Side-chain changes in a minibinder against a Cro/CI family regulator

The target is a Cro/CI family transcriptional regulator from Burkholderiaceae.

Target sequence: MVTRQQDEHEHLVRAIGKAIARRRKALGLTQEQLSEAAGLAQASLSHIERGVTSPSLERLAQLAGILECRLSDFLGETGTGPADRATRIHQKLSGLSAVQQDALERLMDEAIALAMNARPTAKRRLRKQNP

Starting binder sequence: SEEARIEFFRGIARGLIRPIEDLGRELDLTEDEIAELLREVEEAFEEEKEDIGNPGDFFEFLLNTVDDHLHRVAARRAAENN

Modelled complex:
Amino acid sequence: MVTRQQDEHEHLVRAIGKAIARRRKALGLTQEQLSEAAGLAQASLSHIERGVTSPSLERLAQLAGILECRLSDFLGETGTGPADRATRIHQKLSGLSAVQQDALERLMDEAIALAMNARPTAKRRLRKQNP
Amino acid sequence: SEEARIEFFRGIARGLIRPIEDLGRELDLTEDEIAELLREVEEAFEEEKEDIGNPGDFFEFLLNTVDDHLHRVAARRAAENN
């Protein structure tokens, strides 16, 4: 019973750490650069990003400021609902060029096609040209 | 089961190797940068596989990994043009 709440906490801490790492990388910053800006040892930042250490709300707000985003941007990435995912995807796409967006869209279409072709009983090929 | 789900998405990620190479060439990545992207996709998948519970999670994983790589390449090239 208590274990379920602890599992949710650990999941949240990991999700927040991933959000921080993703934003740092998007700005082209190393862990060393971000830790120096935040007044943290690099090992402490590494633990936060890996979800080993839960940052305080003050620390989280500080990191959001350095990474030029809102605190809610980190917390939105911890949500698992469809609206939360749509928000995260929208933010990523808005930061890409039109050429990059088009290429990613085609990649996603390929992923969908692969998922539809992953039928367990399909004998896909008899050497006859089909497509 | 969790194992079946993970293997399903691993199969998709593996099948995306050629499409990822095509994307890299379309975006003018070098062959080394494309190889790096493929490694990052594989490594990120192995790190995140237990958290990929549905196709939306997989698409977001893929988008994040490719986006992070493109920004890293851009930052690296900017530093080299000094």

Every structure and every change in binding described here is predicted, not measured.

The first design, E26H+L62M, is predicted to bind far more weakly than the starting sequence, which remains the parent sequence for the next changes. In the parent, Glu26 on binder helix 1 forms a salt bridge with target Arg106, and Leu62 on helix 3 rests against target Leu107 and Met108. Histidine lacks the negative charge and methionine is more flexible than leucine, so either could be costly, but the variant has no reliable bound structure to inspect.

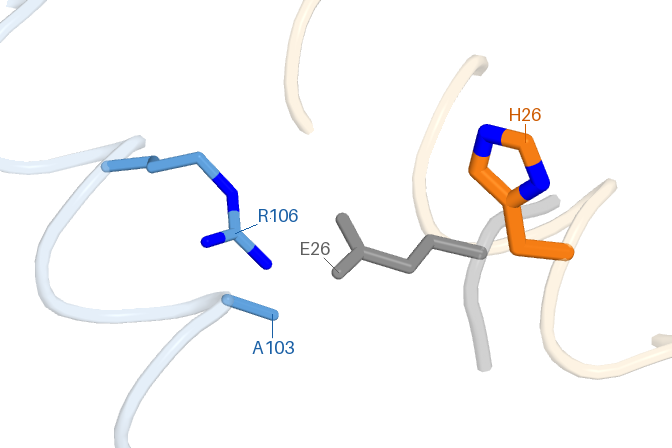
E26H overlaid on the parent's pose, with the old side chain in gray, the new one in orange, and target Ala103 and Arg106 in blue. Only one of the repeated predictions is pictured each time, with dashes for its possible hydrogen bonds; the text goes by what most predictions agree on, which may be fewer bonds.

F58V+F59Y underperforms the parent sequence in silico and is dropped. On binder helix 3, Phe58 only grazes target Ala111, while Phe59 lies against target Met108 and Ile112. The variant cannot be placed with confidence. One possibility is that the tyrosine hydroxyl suits this nonpolar patch poorly, though the smaller residue at 58 may also matter.

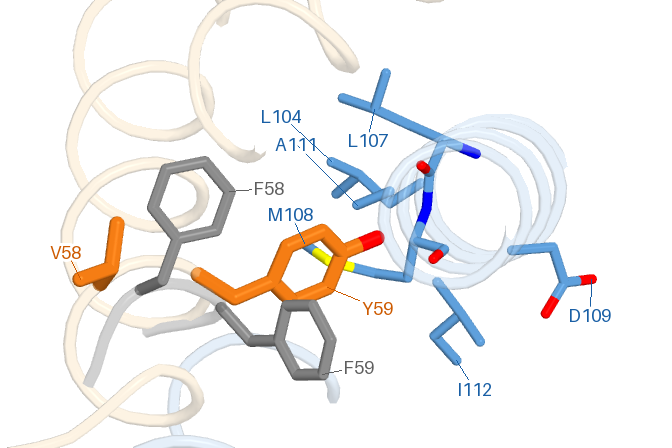
F58V+F59Y overlaid on the parent's pose, near target Met108, Ala111 and Ile112.

L63W+R72D is predicted to diminish binding, so the parent stays. Leu63 on binder helix 3 sits among target Ile89, Lys92 and Leu104, whereas Arg72, farther along the helix, hardly reaches target Lys25. Crowding by the bulky tryptophan is a plausible cause, although the new complex is too uncertain to show it.

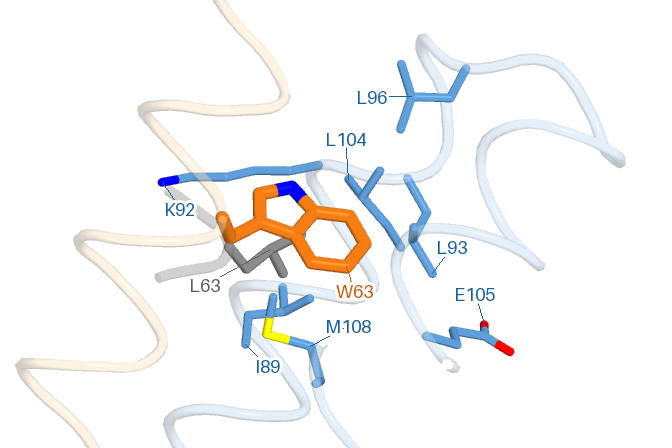
L63W among target Ile89, Lys92, Leu104 and Met108.

F59L+L63V is predicted to bind more tightly and becomes the parent sequence. Binder Leu59 keeps the phenylalanine's contacts with target Met108 and Ile112 and also reaches target Leu75. Binder Val63 stays against target Lys92 while trading Ile89 and Leu104 for Met108. Both side chains shrink but remain hydrophobic, which may let helix 3 settle more comfortably. The credit belongs to the pair, since neither is tested alone.

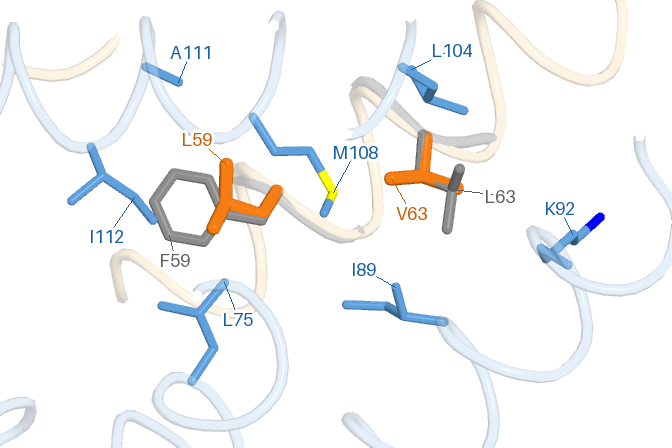
F59L+L63V with target Leu75, Lys92, Met108 and Ile112.

With A4L+F8E, predicted binding is about the same, and the parent is kept. On the parent's helix 1, Ala4 touches target Arg4, and Phe8 meets target Gln5, Glu8 and Ala115. In the variant, binder Leu4 has no stable partner and binder Glu8 lies against target Ala118. Elsewhere, binder Glu47 gains a salt bridge to target Lys25 while binder Ile12 loses target Ala111, so gains and losses may cancel.

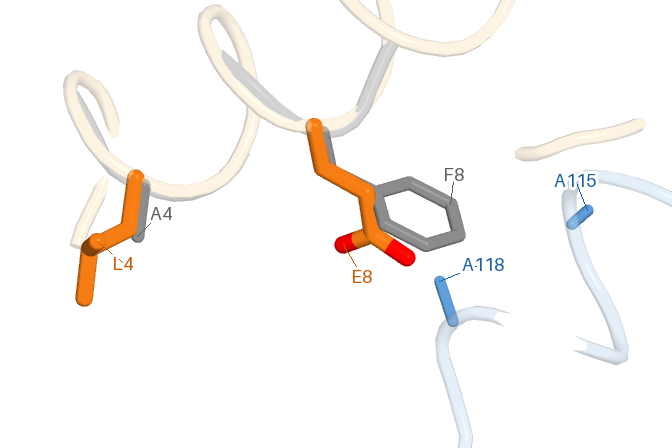
A4L+F8E, shown with target Ala115 and Ala118.

A4E+N54D performs on a par with the parent in silico and is not carried forward. Binder Glu4 gives up the contact with target Arg4. In the binder loop before helix 3, Asn54 only brushes target Gly79, Thr80 and Arg85, and its replacement, Asp54, forms a salt bridge with that arginine. Exposed salt bridges often add little because water already solvates both charges well, which may apply here.

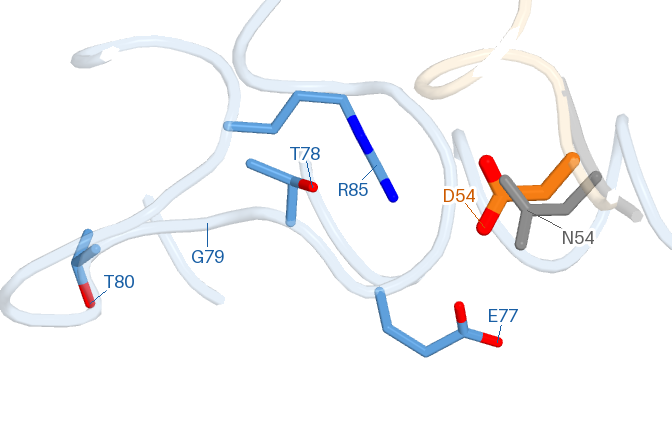
N54D beside target Gly79, Thr80 and Arg85.

F8R+E26R leaves predicted binding essentially unchanged, and the parent stands. Binder Arg8 replaces aromatic packing with a hydrogen bond to the backbone of target Ala115. Binder Arg26 loses the salt bridge to target Arg106 and lies against it despite their like charges. Binder Pro55 also gains target Ala115, while binder Ile12 loses target Ala111. The salt bridge at 26 thus appears dispensable, at least in this combination.

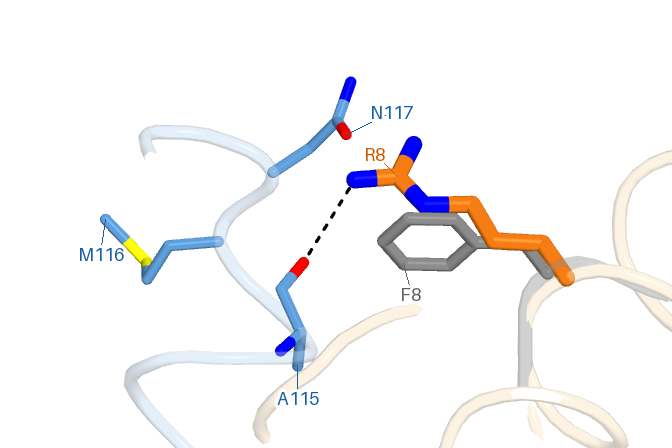
F8R near target Ala115, Met116 and Asn117.

A4L+L59K is predicted to bind far more weakly and is discarded. No dependable complex emerges, but A4L has already appeared in a neutral design, so suspicion falls on position 59. Binder Leu59 contacts target Leu75, Met108 and Ile112, and a lysine there would probably have to shed water with no opposite charge to compensate.

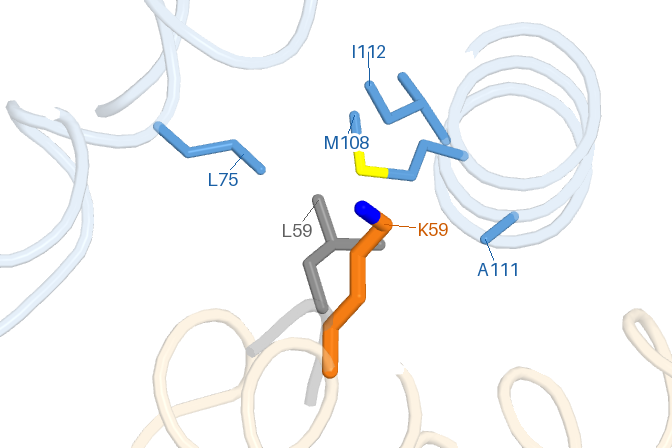
L59K overlaid on the parent's pose, with target Leu75, Met108 and Ile112.

D22R+N54I outperforms the parent in silico, and both changes are carried forward. Asp22 on binder helix 1 has no lasting contact, whereas the longer, positive Arg22 forms a salt bridge with target Glu110. Binder Ile54, like the asparagine before it, only skims target Arg85. Replacing a negative charge with a positive one near a glutamate is the more visible explanation, though a contribution from the loop cannot be excluded.

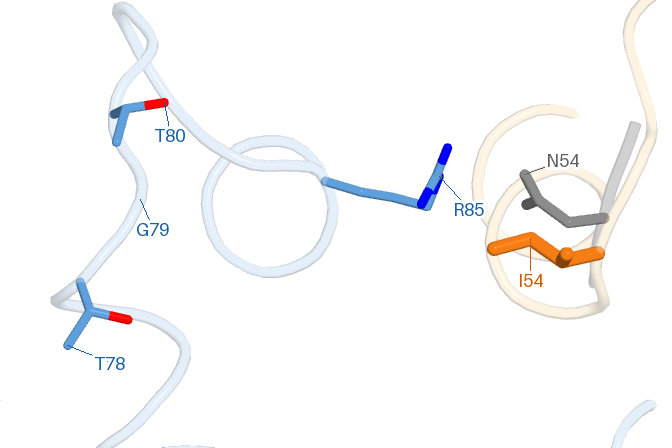
N54I alongside target Thr78, Gly79, Thr80 and Arg85.

I54Q+V63W is predicted to diminish binding relative to this new parent and is set aside. Binder Gln54 makes no steady contact. Val63 in the parent touches target Lys92, Leu104 and Met108; Trp63 keeps the last two and reaches target His90 and Glu105. The binder shifts, however, and its Glu60 and Asp67 lose their salt bridges to target Arg88 and Lys92, respectively. A large ring seems to win local contacts at its neighbors' expense, consistent with the earlier tryptophan design.

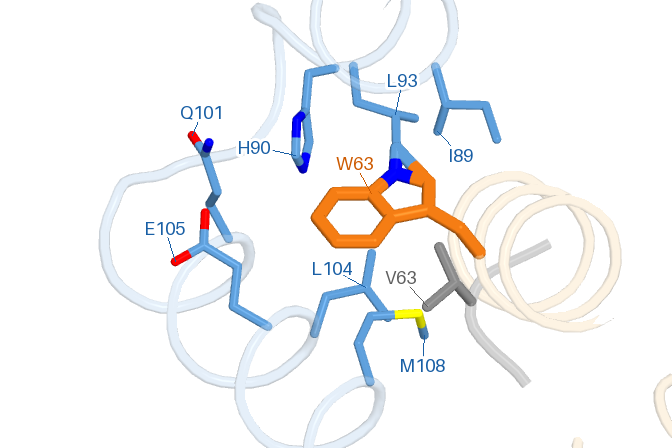
V63W with target His90, Leu104, Glu105 and Met108.

L62F+D67W underperforms by a wide margin in silico, leaving the parent in place. On binder helix 3, Leu62 contacts target Leu107, and Asp67 both rests against target Lys92 and pairs with its charge. The two aromatic replacements add considerable bulk and remove that pairing. Overcrowding is a reasonable guess, but the variant's position on the target is unresolved.

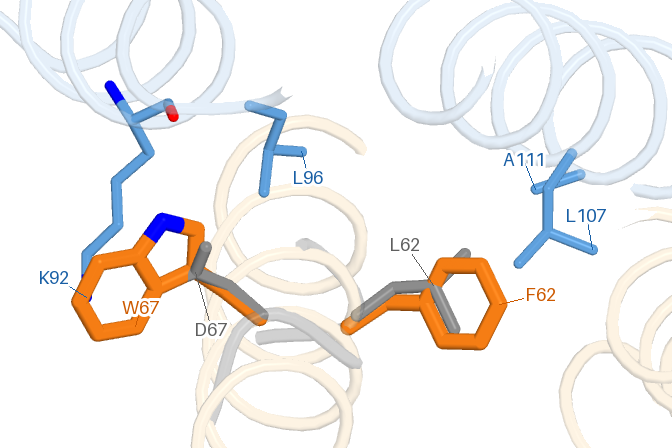
L62F+D67W overlaid on the parent's pose, near target Lys92, Leu96, Leu107 and Ala111.

L16H+D67R is predicted to bind much more weakly and is not kept. Leu16 on binder helix 1 fits against target Glu110, Ala111 and Leu114, a largely nonpolar contact that histidine may fill poorly. Binder Arg67 would put a positive charge where aspartate pairs with target Lys92. Either could hurt, and there is no trustworthy structure to help tell them apart.

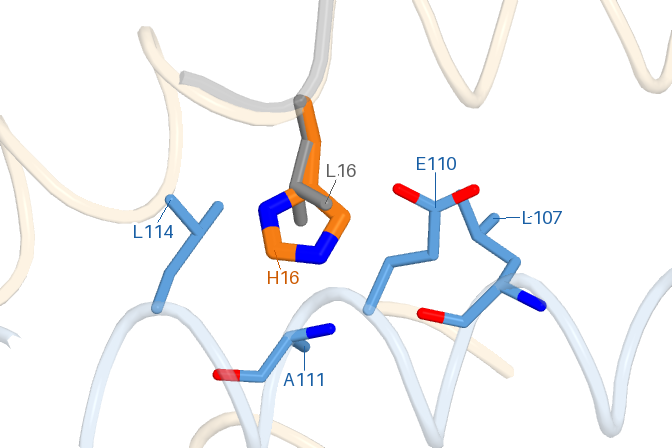
L16H overlaid on the parent's pose, with target Glu110, Ala111 and Leu114.

E60V+V63S is predicted to diminish binding sharply, so the parent continues. Binder Glu60 forms salt bridges with target Arg85 and Arg88 and touches target Ile89. Valine cannot pair with those charges, and serine at binder position 63 offers little nonpolar surface to target Leu104 and Met108. The design probably weakens two neighboring anchors on helix 3, although its binding mode is uncertain.

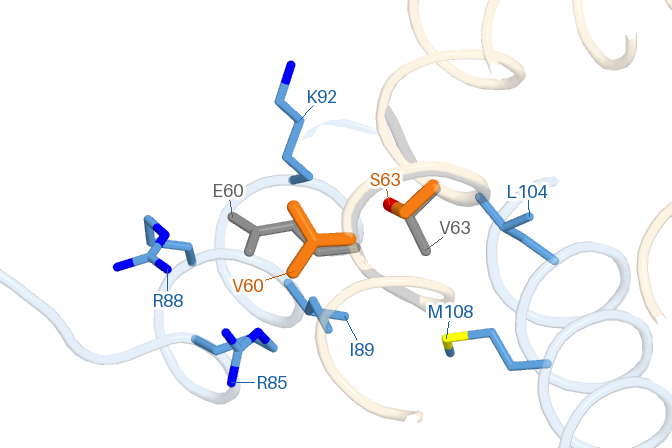
E60V+V63S overlaid on the parent's pose, facing target Arg85, Arg88, Leu104 and Met108.

In silico, L59D+N64G underperforms the parent and is dropped. Binder Asp59 still touches target Met108 but loses the leucine's contact with target Ile112, again suggesting that this patch disfavors charge. Binder Gly64 has the same marginal contact with target Lys92 as Asn64, yet glycine tends to destabilize helices and could add its own cost.

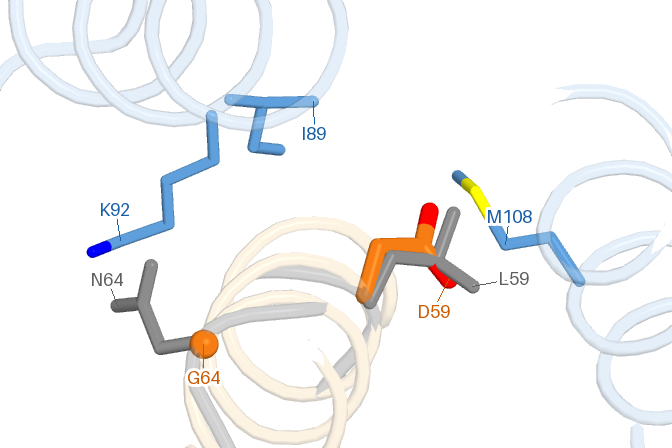
L59D+N64G with target Ile89, Lys92 and Met108.

F8Y+E26L is predicted to bind far more weakly and goes no further. In the current parent, Phe8 lies against target Ala115 and Ala118; Tyr8 keeps only Ala115 and adds a hydrogen bond to its backbone. Binder Leu26 exchanges the salt bridge to target Arg106 for contact with target Ala103. These modest differences do not explain so large a drop, especially as the Arg26 design also lacks that bridge.

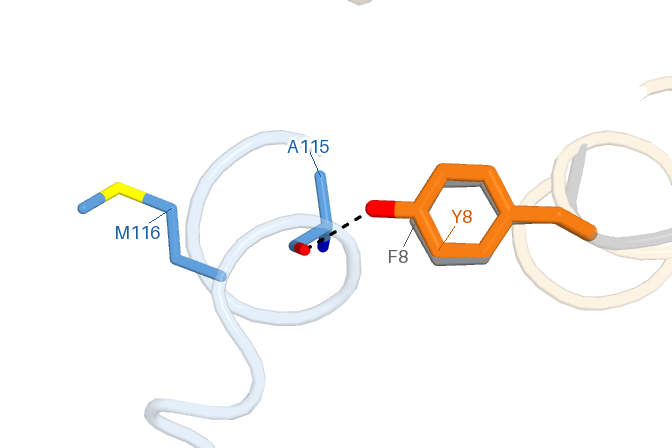
F8Y next to target Ala115 and Met116.

P55I+D67V is predicted to boost binding and becomes the parent sequence. At the start of binder helix 3, Pro55 has no consistent partner, whereas Ile55 reaches target Ala115. Binder Val67 gives up the salt bridge to target Lys92 but still lies against that residue and adds target Leu96. Binder Val63 also gains target Ile89 and Leu93, while binder Leu70 loses target Gln100. Together, the changes appear to add enough hydrophobic contact to outweigh the lost charge pair.

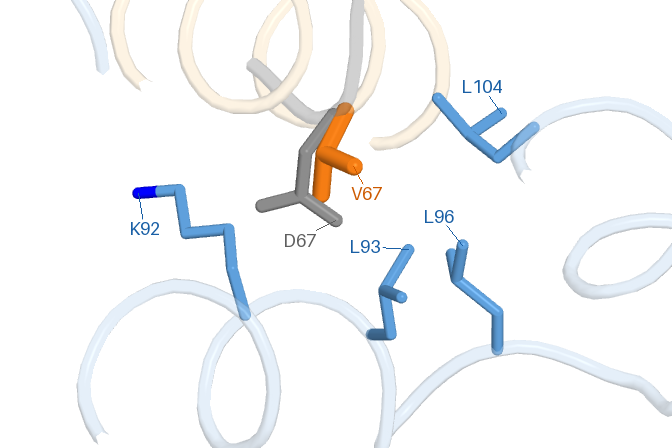
D67V among target Lys92, Leu93, Leu96 and Leu104.

E26R+D57E is predicted to bind about as tightly as the parent, which is retained. Binder Arg26 finds a salt bridge with target Asp102 but sits close to the positive target Arg106, so attraction and repulsion may offset each other. On binder helix 3, Glu57 preserves the aspartate's bridge to target Arg85, and Val63 loses its contact with target Ile89.

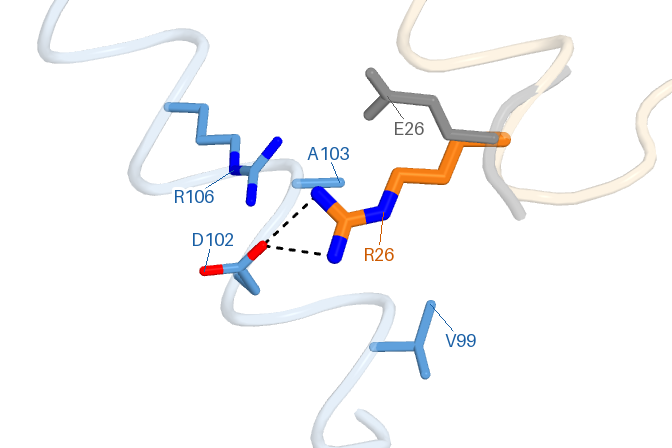
E26R near target Asp102, Ala103 and Arg106.

L27Y+V67I greatly underperforms in silico and is rejected. Leu27 on binder helix 1 contacts target Val99, Gln100 and Ala103, of which Tyr27 retains only Gln100. Binder Ile67 keeps target Lys92 and Leu96 and adds Leu104, and binder Asn64 gains a hydrogen bond to target Lys92, but binder Val63 loses target Ile89 and Leu93. The cost may come from a poorly fitting tyrosine, from the larger isoleucine disturbing helix 3, or from both.

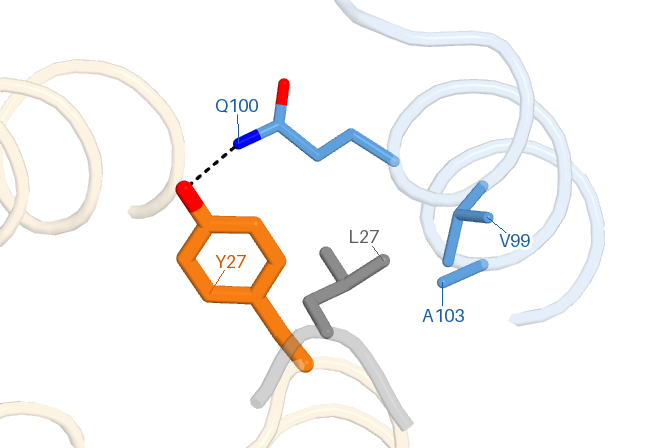
L27Y with target Val99, Gln100 and Ala103.

The best design overall carries D22R+N54I+P55I+F59L+L63V+D67V. It is predicted to bind far more tightly than the starting sequence, and its interface is modelled with confidence.

Final binder sequence: SEEARIEFFRGIARGLIRPIERLGRELDLTEDEIAELLREVEEAFEEEKEDIGIIGDFLEFLVNTVVDHLHRVAARRAAENN

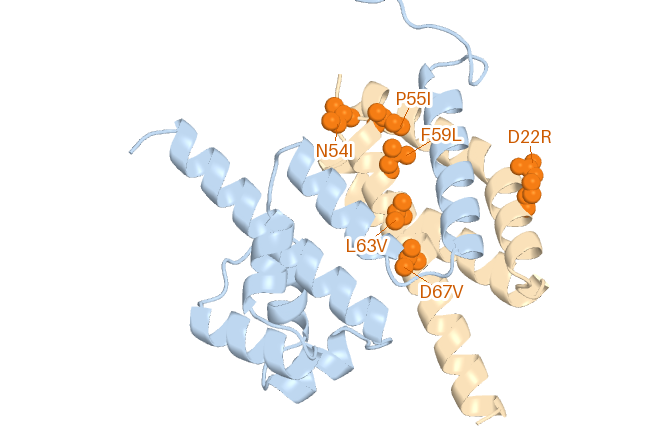
The whole final complex, with the target in pale blue, the binder in pale orange, and side chains that differ from the start as orange spheres.

Against this target, the predictions favor a binder face built from moderately sized aliphatic side chains. On binder helix 1, Ile12, Leu16, Ile20, Leu23 and Leu27 follow the target helix from Val99 to Ala115. On binder helix 3, Ile55 meets target Ala115, Leu59 covers target Met108 and Ile112, and Leu62 and Val66 contact target Leu107 and Leu104. Valines at binder positions 63 and 67 fit the surface formed by target Ile89, Lys92, Leu93 and Leu96.

Around this core, the favored design places complementary charges: binder Arg22 opposite target Glu110, and binder acids at 26, 51, 57, 60 and 68 opposite target Arg106, Arg14, Arg85, Arg88 and Lys92, respectively. An extra salt bridge does not guarantee a predicted gain, and the one at 67 can give way to nonpolar contact. Binder positions 4, 8 and 54 accept several kinds of side chain, and 26 accepts glutamate or arginine.

Because the changes come in pairs, the best-supported cautions are those that recur: the predictions disfavor charge at binder position 59 and tryptophan at 63. More tentatively, they argue against polar residues at 16 and 63, aromatics at 27, 59, 62 and 67, histidine or leucine at 26, and arginine or even isoleucine at 67. They favor a snug hydrophobic center without excess bulk, with charged side chains kept around its edge.